The target was a cupin domain-containing protein from Bacillota, possibly a single domain of it, with this sequence: MPYTKLIDEAIDQAVVIRKSDTKMQSENNDSFRSYCYYTNNPIRDFELFKVEMEPHASKESDGHSPKTQEYILVVRGELTLRVNAQEYVLKEGDSIYFDCTSPHSFTNNQETLLEFTDIIYYS

Its site centred on a short helix running into an exposed strand, flanked by neighbouring strands and loops. The binder was an antibody Fv that started as: VH: QVQLVQSGAEVKKPGASVKVSCKASGYSFTQYALHWVRQAPGQGLEWMGYIDPNNGSTKYNEKFKGKATMTSDTSASTAYMELSSLRSDDTAVYYCARERSKFDPLAYWGQGTTVTVSS VL: DIVMTQSPSTLSASVGDRVTITCKASQSISKWLAWYQQKPGKAPKLLISDASTLQSGVPSRFSGSGSGTEFTLTISSLQPDDFATYFCQQYKLWHTTFGQGTKLEIK

Predicted starting complex, target first:
Amino acid sequence: MPYTKLIDEAIDQAVVIRKSDTKMQSENNDSFRSYCYYTNNPIRDFELFKVEMEPHASKESDGHSPKTQEYILVVRGELTLRVNAQEYVLKEGDSIYFDCTSPHSFTNNQETLLEFTDIIYYS
Amino acid sequence: QVQLVQSGAEVKKPGASVKVSCKASGYSFTQYALHWVRQAPGQGLEWMGYIDPNNGSTKYNEKFKGKATMTSDTSASTAYMELSSLRSDDTAVYYCARERSKFDPLAYWGQGTTVTVSS
Amino acid sequence: DIVMTQSPSTLSASVGDRVTITCKASQSISKWLAWYQQKPGKAPKLLISDASTLQSGVPSRFSGSGSGTEFTLTISSLQPDDFATYFCQQYKLWHTTFGQGTKLEIK
Repeated sequence: MPYTKLIDEAIDQAVVIRKSDTKMQSENNDSFRSYCYYTNNPIRDFELFKVEMEPHASKESDGHSPKTQEYILVVRGELTLRVNAQEYVLKEGDSIYFDCTSPHSFTNNQETLLEFTDIIYYS
Repeated sequence: QVQLVQSGAEVKKPGASVKVSCKASGYSFTQYALHWVRQAPGQGLEWMGYIDPNNGSTKYNEKFKGKATMTSDTSASTAYMELSSLRSDDTAVYYCARERSKFDPLAYWGQGTTVTVSS
Repeated sequence: DIVMTQSPSTLSASVGDRVTITCKASQSISKWLAWYQQKPGKAPKLLISDASTLQSGVPSRFSGSGSGTEFTLTISSLQPDDFATYFCQQYKLWHTTFGQGTKLEIK
């Protein structure tokens, strides 16, 4: 195989993930649903999820491995995020990033479905 | 080469406990979850749960809550599963296994640990 | 939980036969189904992921198909090495589940 062909084969192509083909994590009696679109692997330093939380749902997380960051964009509804005893309220369209190596929690204090995009970045 | 090496066979009396180890090598230990799978004599595979070594978080098959406790030691690249209050129907082979990639099927398996519970 | 039901439970066949094993899920799992082979005294071996993708080193006589709730594993020409127990597994959900197994025996 010629050297130039090996280099050309390393060029990534577009990858489409349909919602119906996502792997799904469901917790707390289906009140917290996470849809995995892209996983961390040798060529991708992050994971991308869509999260749905029913009214009044909450989810605790013990934190992630060292040198990880979490990026959230609220698509619909309102997220209450608690990190290291600090509370942040994010409305539709708001975003936050934080060091997710510490315990944190997600709460939907509203009466409507909360939807947000969630990225876990591994540095 | 990814390897999972489990501790040796155990013979226990009813009421005792046992702790099975699974030493991982050939990859970054905290990057992937480790699963535990049980197989009773002549029976199929039964998923028990997993541990995420990056934060110690666990998920259990409801059947094994209160029976199994999964832990890990990142400095030793080793996962553990402890079975408490052993009964004769806990006699089985216990496998540790690693997902191929995150949220993927189990591509790498330990050799299995036979736990025999008899009076 | 998603229940995985395999059929048949036991299958007798001869070298050279074409065999088919089925796996049904109690709800749609898209394509998130794997097949394993297990020989006595050995750990399971992953054969097929994502319903139809052969794991590296698996002979091409093995194939998988299906999506949604119904899946098949086919061995096109059975070899002596293929007599074993076969399991399906869903991983659509984090709480993964296995089928009860299909034992493939020599006739």

All structures and binding outcomes here were predicted, and none was tested by experiment. H: and L: mark the binder's heavy and light chains, and unprefixed residues belong to the target. Numbering is sequential along each chain and follows no antibody scheme.

At the start, the light chain lay along D21 to S26, CDR-H3 reached K23 and the surface around T39, E47 and F49, and CDR-H2 met E27 and the G63 to S65 loop. Each mutant was made from the working design, meaning the best so far, and compared with it.

The L:W32K mutant seemed, in prediction, to bind far less strongly than the starting design. In CDR-L1, the tryptophan had rested against D21 and K23 and hydrogen-bonded to the D21 backbone. The mutant could not be placed reliably, but lysine plausibly failed by removing a broad ring and bringing a positive charge beside K23.

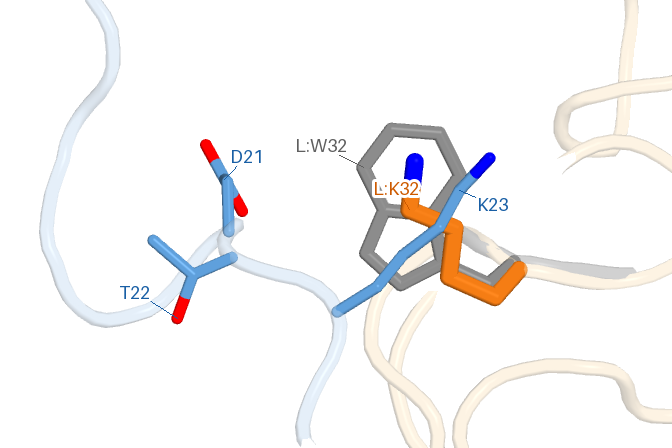
L:W32K overlaid on the earlier pose near D21, T22 and K23, with the old side chain gray, the new one orange and target residues blue. Each close-up shows one of several predicted models, with close polar atoms joined by dashes; the description keeps to bonds found in a majority of the models.

Checked in silico, H:K102S with L:Y91N looked like a large downgrade. The CDR-H3 lysine had touched T39, formed a salt bridge with E47 and hydrogen-bonded to Y122, while the CDR-L3 tyrosine had lain against K23. Both shorter side chains may have fallen short of these partners, but no dependable pose emerged and neither could be blamed alone.

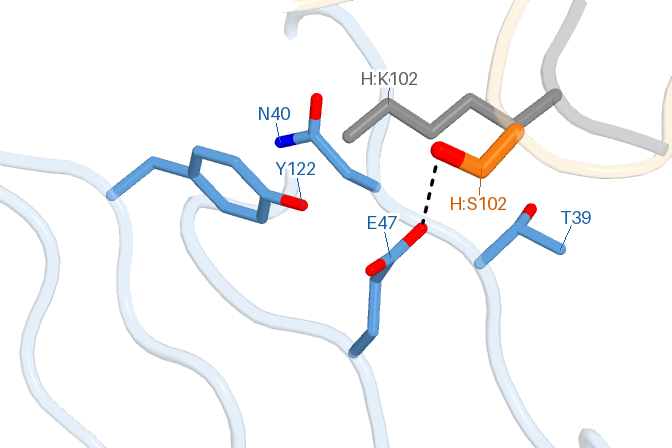
H:K102S with T39, N40, E47 and Y122.

For H:K102R, computed binding was stronger than that of the working design. Arginine kept the packing against T39 and E47 and the salt bridge, though the Y122 hydrogen bond disappeared, and L:S30 gained packing against D21. Its broad guanidinium group may have paired better with the E47 carboxylate. The replacement was carried forward.

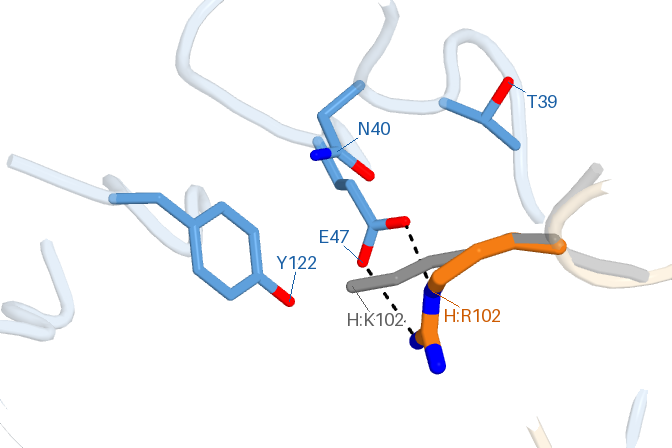
H:K102R with T39, N40, E47 and Y122.

The sequence containing H:N54G was predicted to bind more loosely. This CDR-H2 asparagine had sat against H64 and S65, hydrogen-bonding to both the backbone and side chain of S65. Glycine kept no lasting contact, suggesting that the polar attachment to this loop was useful.

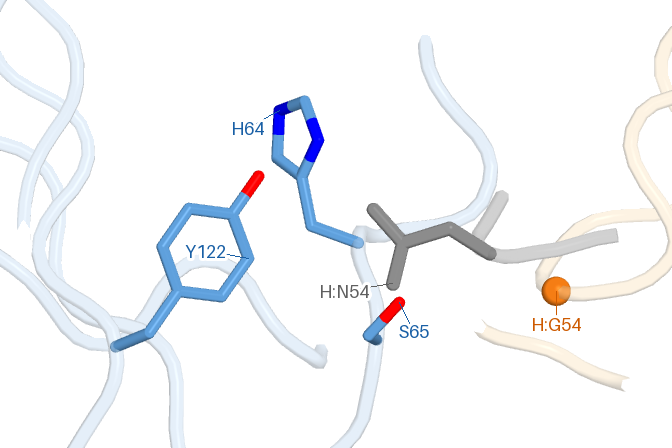
H:N54G with H64, S65 and Y122.

With H:D104Y and L:Y91Q, the binder likely ranked far below the working design in predicted binding. Both original residues had engaged K23, the CDR-H3 aspartate through a salt bridge and the tyrosine through packing. Disturbing that lysine's surroundings was a plausible cause, though the mutant had no trustworthy pose and the two effects could not be separated.

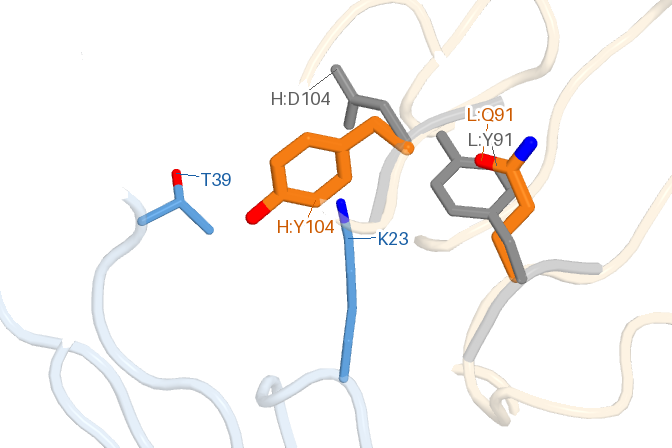
H:D104Y and L:Y91Q overlaid on the earlier pose near K23 and T39.

With L:L93V and L:W94D, the modelled binder held the target far more firmly. In CDR-L3, valine preserved the contact with M24. Aspartate retained the hydrogen bonds to the M24 and S26 backbones and the contact with Q25, giving up the packing against S26. Meanwhile, H:K59 exchanged its E27 salt bridge for hydrogen bonds to the backbone and side chain of S26. The aspartate may have helped orient that lysine, but this pair did not isolate either replacement. Both joined the working design.

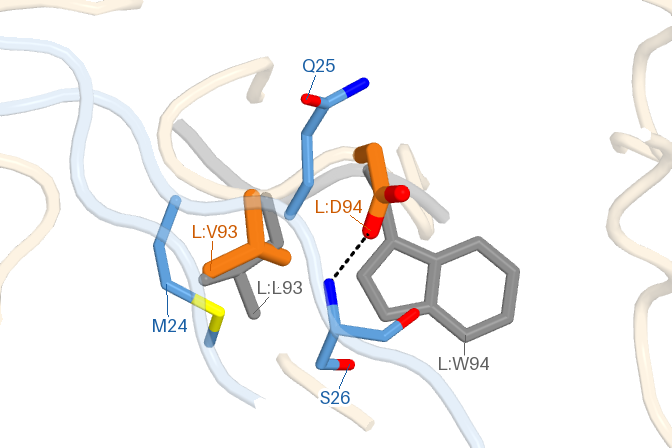
L:W94D and L:L93V with M24, Q25 and S26.

The H:F103M mutant appeared in the model to bind about as strongly as the working design. Methionine kept the backbone hydrogen bond to K23 and the contacts with Q25 and C36, while trading T39 and F49 for packing against K23. A flexible hydrophobic side chain apparently served about as well as the ring at this CDR-H3 position. Phenylalanine stayed.

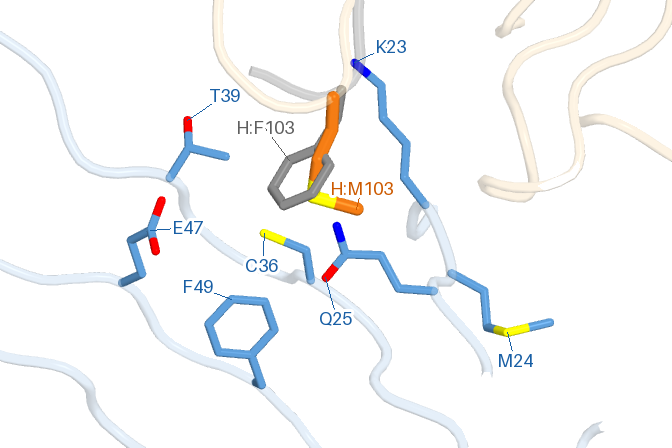
H:F103M with K23, M24, Q25, C36, T39, E47 and F49.

In silico, H:S57N looked like a wash. The CDR-H2 serine had made no persistent contact, and asparagine only grazed the target's E27, K59 and E60. H:N54 gained a hydrogen bond to H64 without evident benefit, and the replacement was not kept.

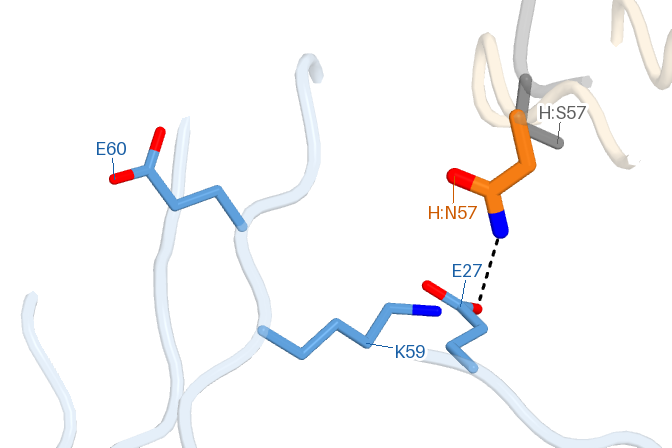
H:S57N with the target's E27, K59 and E60.

When L:Y91E and L:D94L were assessed together, predicted binding was far weaker than that of the working design. The pair removed the ring beside K23 and the aspartate beside Q25 and S26, leaving no credible pose. Glutamate might have been expected to suit a nearby lysine, but any such attraction did not rescue this combination.

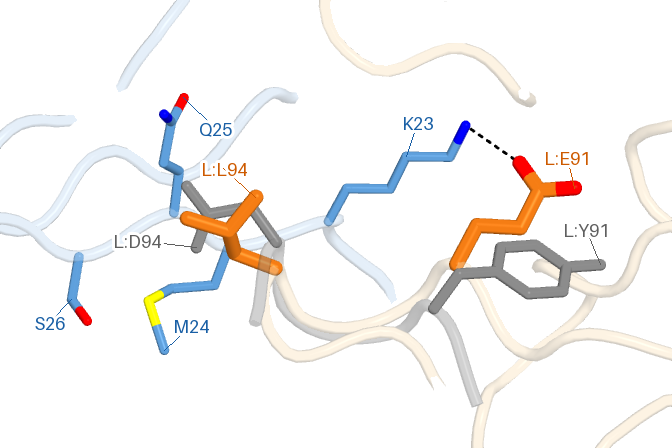
L:D94L and L:Y91E with K23, M24, Q25 and S26.

The sequence containing L:D50Y bound more loosely in the prediction. The CDR-L2 aspartate had had no stable target contact, whereas tyrosine reached T39. The binder also adopted a different pose, so the added contact may have come at the expense of the overall fit.

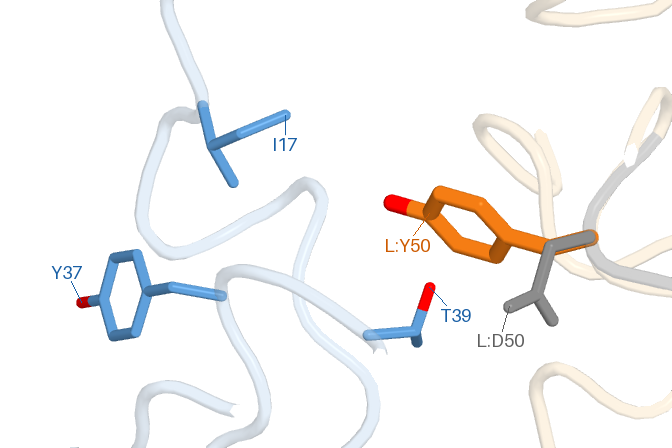
L:D50Y near I17, Y37 and T39, with the earlier binder overlaid on the new pose.

With H:R102H and L:W32R, the binder was expected to rank far below the working design. Histidine, shorter and mostly neutral, was unlikely to preserve the E47 salt bridge. Arginine at L:32 replaced the ring against D21 and K23 with a positive side chain, as lysine had earlier. Either could have hurt, and the complex was too uncertain to tell.

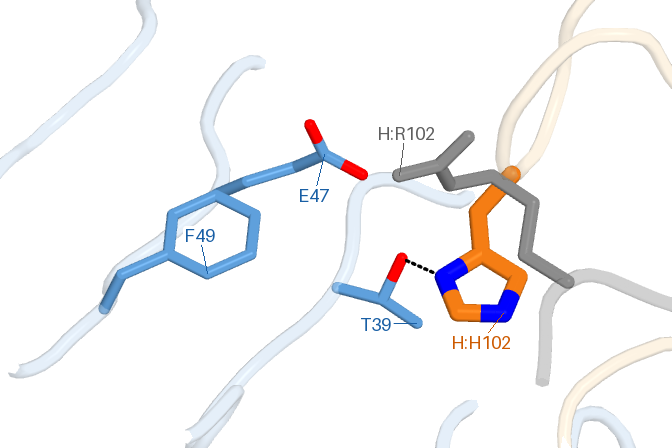
H:R102H with T39, E47 and F49.

With L:D94L alone, the modelled binder held the target far less firmly. Leucine kept the backbone pairing with M24 and the contact with Q25 but lost the hydrogen bond to the S26 backbone. H:K59 also lost its bonds to S26, and L:V93 came away from M24. This isolated the aspartate's importance and suggested that it supported neighbouring contacts as well as its own.

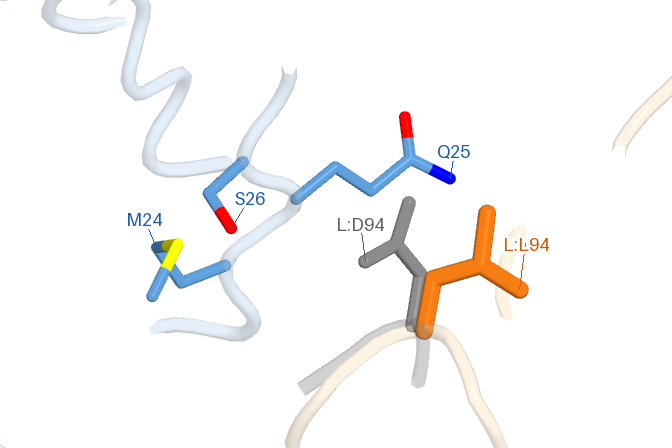
L:D94L with M24, Q25 and S26.

The mutant carrying L:S49F and L:K92E seemed, by computation, to bind far less strongly. The framework serine had made no regular target contact, while the CDR-L3 lysine had hydrogen-bonded to the T22 backbone and paired its own backbone with that of M24. Added framework bulk or the charge reversal could have been responsible, but no reliable pose was available to distinguish them.

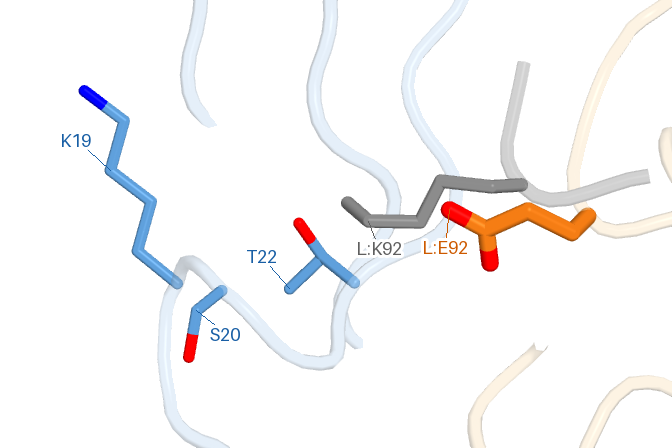
L:K92E with K19, S20 and T22.

Checked computationally, L:S30N with L:D94H looked like a major step down. The CDR-L1 serine had touched and hydrogen-bonded to D21, and the aspartate had held the M24 to S26 stretch. The mutant's placement was uncertain. Given L:D94L, losing the aspartate may have been enough, leaving the effect of L:S30N unknown.

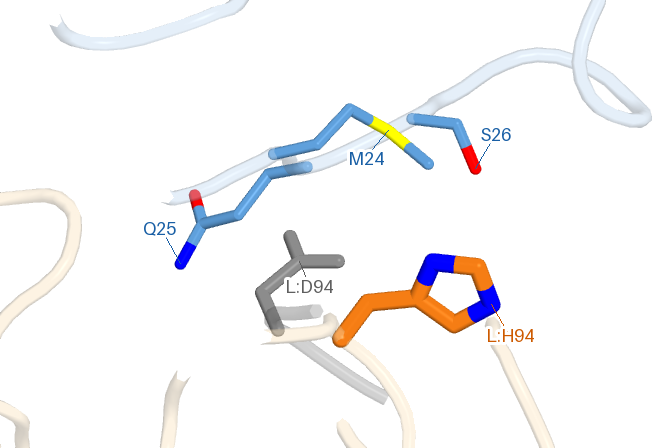
L:D94H with M24, Q25 and S26.

For L:D94Y, predicted binding was far weaker than that of the working design. Tyrosine still touched Q25 but lost the hydrogen bonds to the M24 and S26 backbones. H:K59 left S26 and returned to E27, and H:N54 lost a hydrogen bond to S65. Like leucine, tyrosine apparently could not sustain the polar network seen with the small, acidic aspartate.

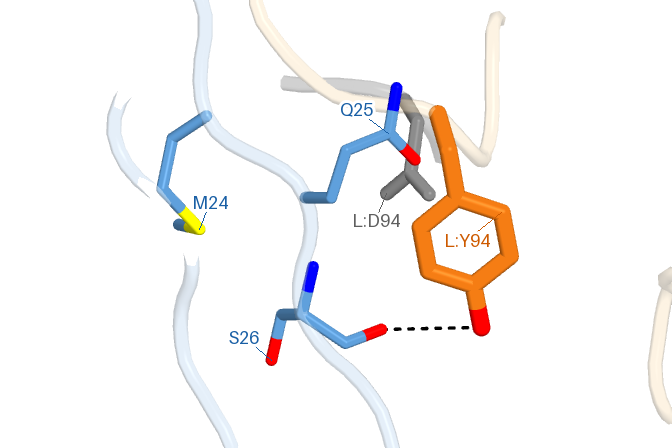
L:D94Y with M24, Q25 and S26.

The sequence containing H:A33P and H:R100L bound with roughly unchanged predicted tightness. These positions, in CDR-H1 and CDR-H3 respectively, made no sustained target contact before or after, which probably explained the tolerance. H:N54 lost a hydrogen bond to S65 at little apparent cost. Neither replacement was kept.

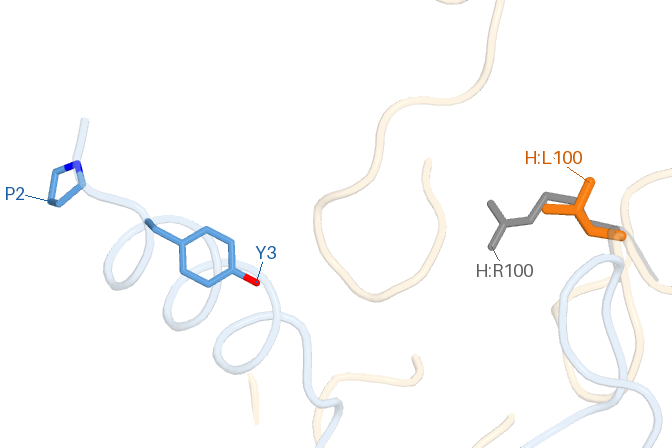
H:R100L with P2 and Y3.

With H:D104W, the binder likely fell far below the working design in computed binding. The salt bridge to K23 gave way to a glancing contact with the same lysine. This single replacement suggested that K23 needed a compact, negatively charged partner here, although lost charge and added bulk could both have contributed.

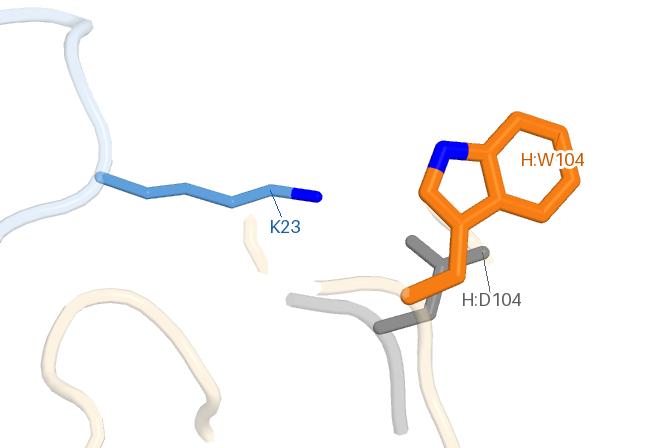
H:D104W with K23.

The best design overall carried H:K102R, L:L93V and L:W94D. It was predicted to bind far better than the start, with moderate confidence in its interface, and its sequence was: VH: QVQLVQSGAEVKKPGASVKVSCKASGYSFTQYALHWVRQAPGQGLEWMGYIDPNNGSTKYNEKFKGKATMTSDTSASTAYMELSSLRSDDTAVYYCARERSRFDPLAYWGQGTTVTVSS VL: DIVMTQSPSTLSASVGDRVTITCKASQSISKWLAWYQQKPGKAPKLLISDASTLQSGVPSRFSGSGSGTEFTLTISSLQPDDFATYFCQQYKVDHTTFGQGTKLEIK

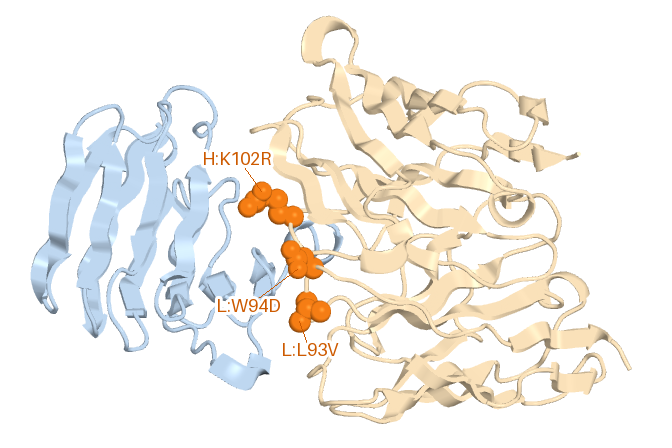
The final complex, with the target pale blue, the binder pale orange and the side chains of H:K102R, L:L93V and L:W94D as orange spheres.

The predictions favored a binder that surrounded K23 with an acid at H:104 and aromatic rings at L:32 and L:91, although L:Y91 was never replaced alone. Along M24 to S26, they favored backbone pairing from L:92 and L:94, an aliphatic side chain at L:93 and especially aspartate at L:94, accompanied by H:K59 bonding to S26. Arginine was the preferred partner for E47 at H:102, a hydrophobic phenylalanine or methionine suited H:103, and asparagine at H:54 maintained the link to S65.

They disfavored a positive side chain at L:32, a bulky aromatic at H:104, leucine or tyrosine at L:94, glycine at H:54 and tyrosine at L:50. Replacements at positions with no established target contact brought no predicted gain, and the improvements came from refining residues already at the interface.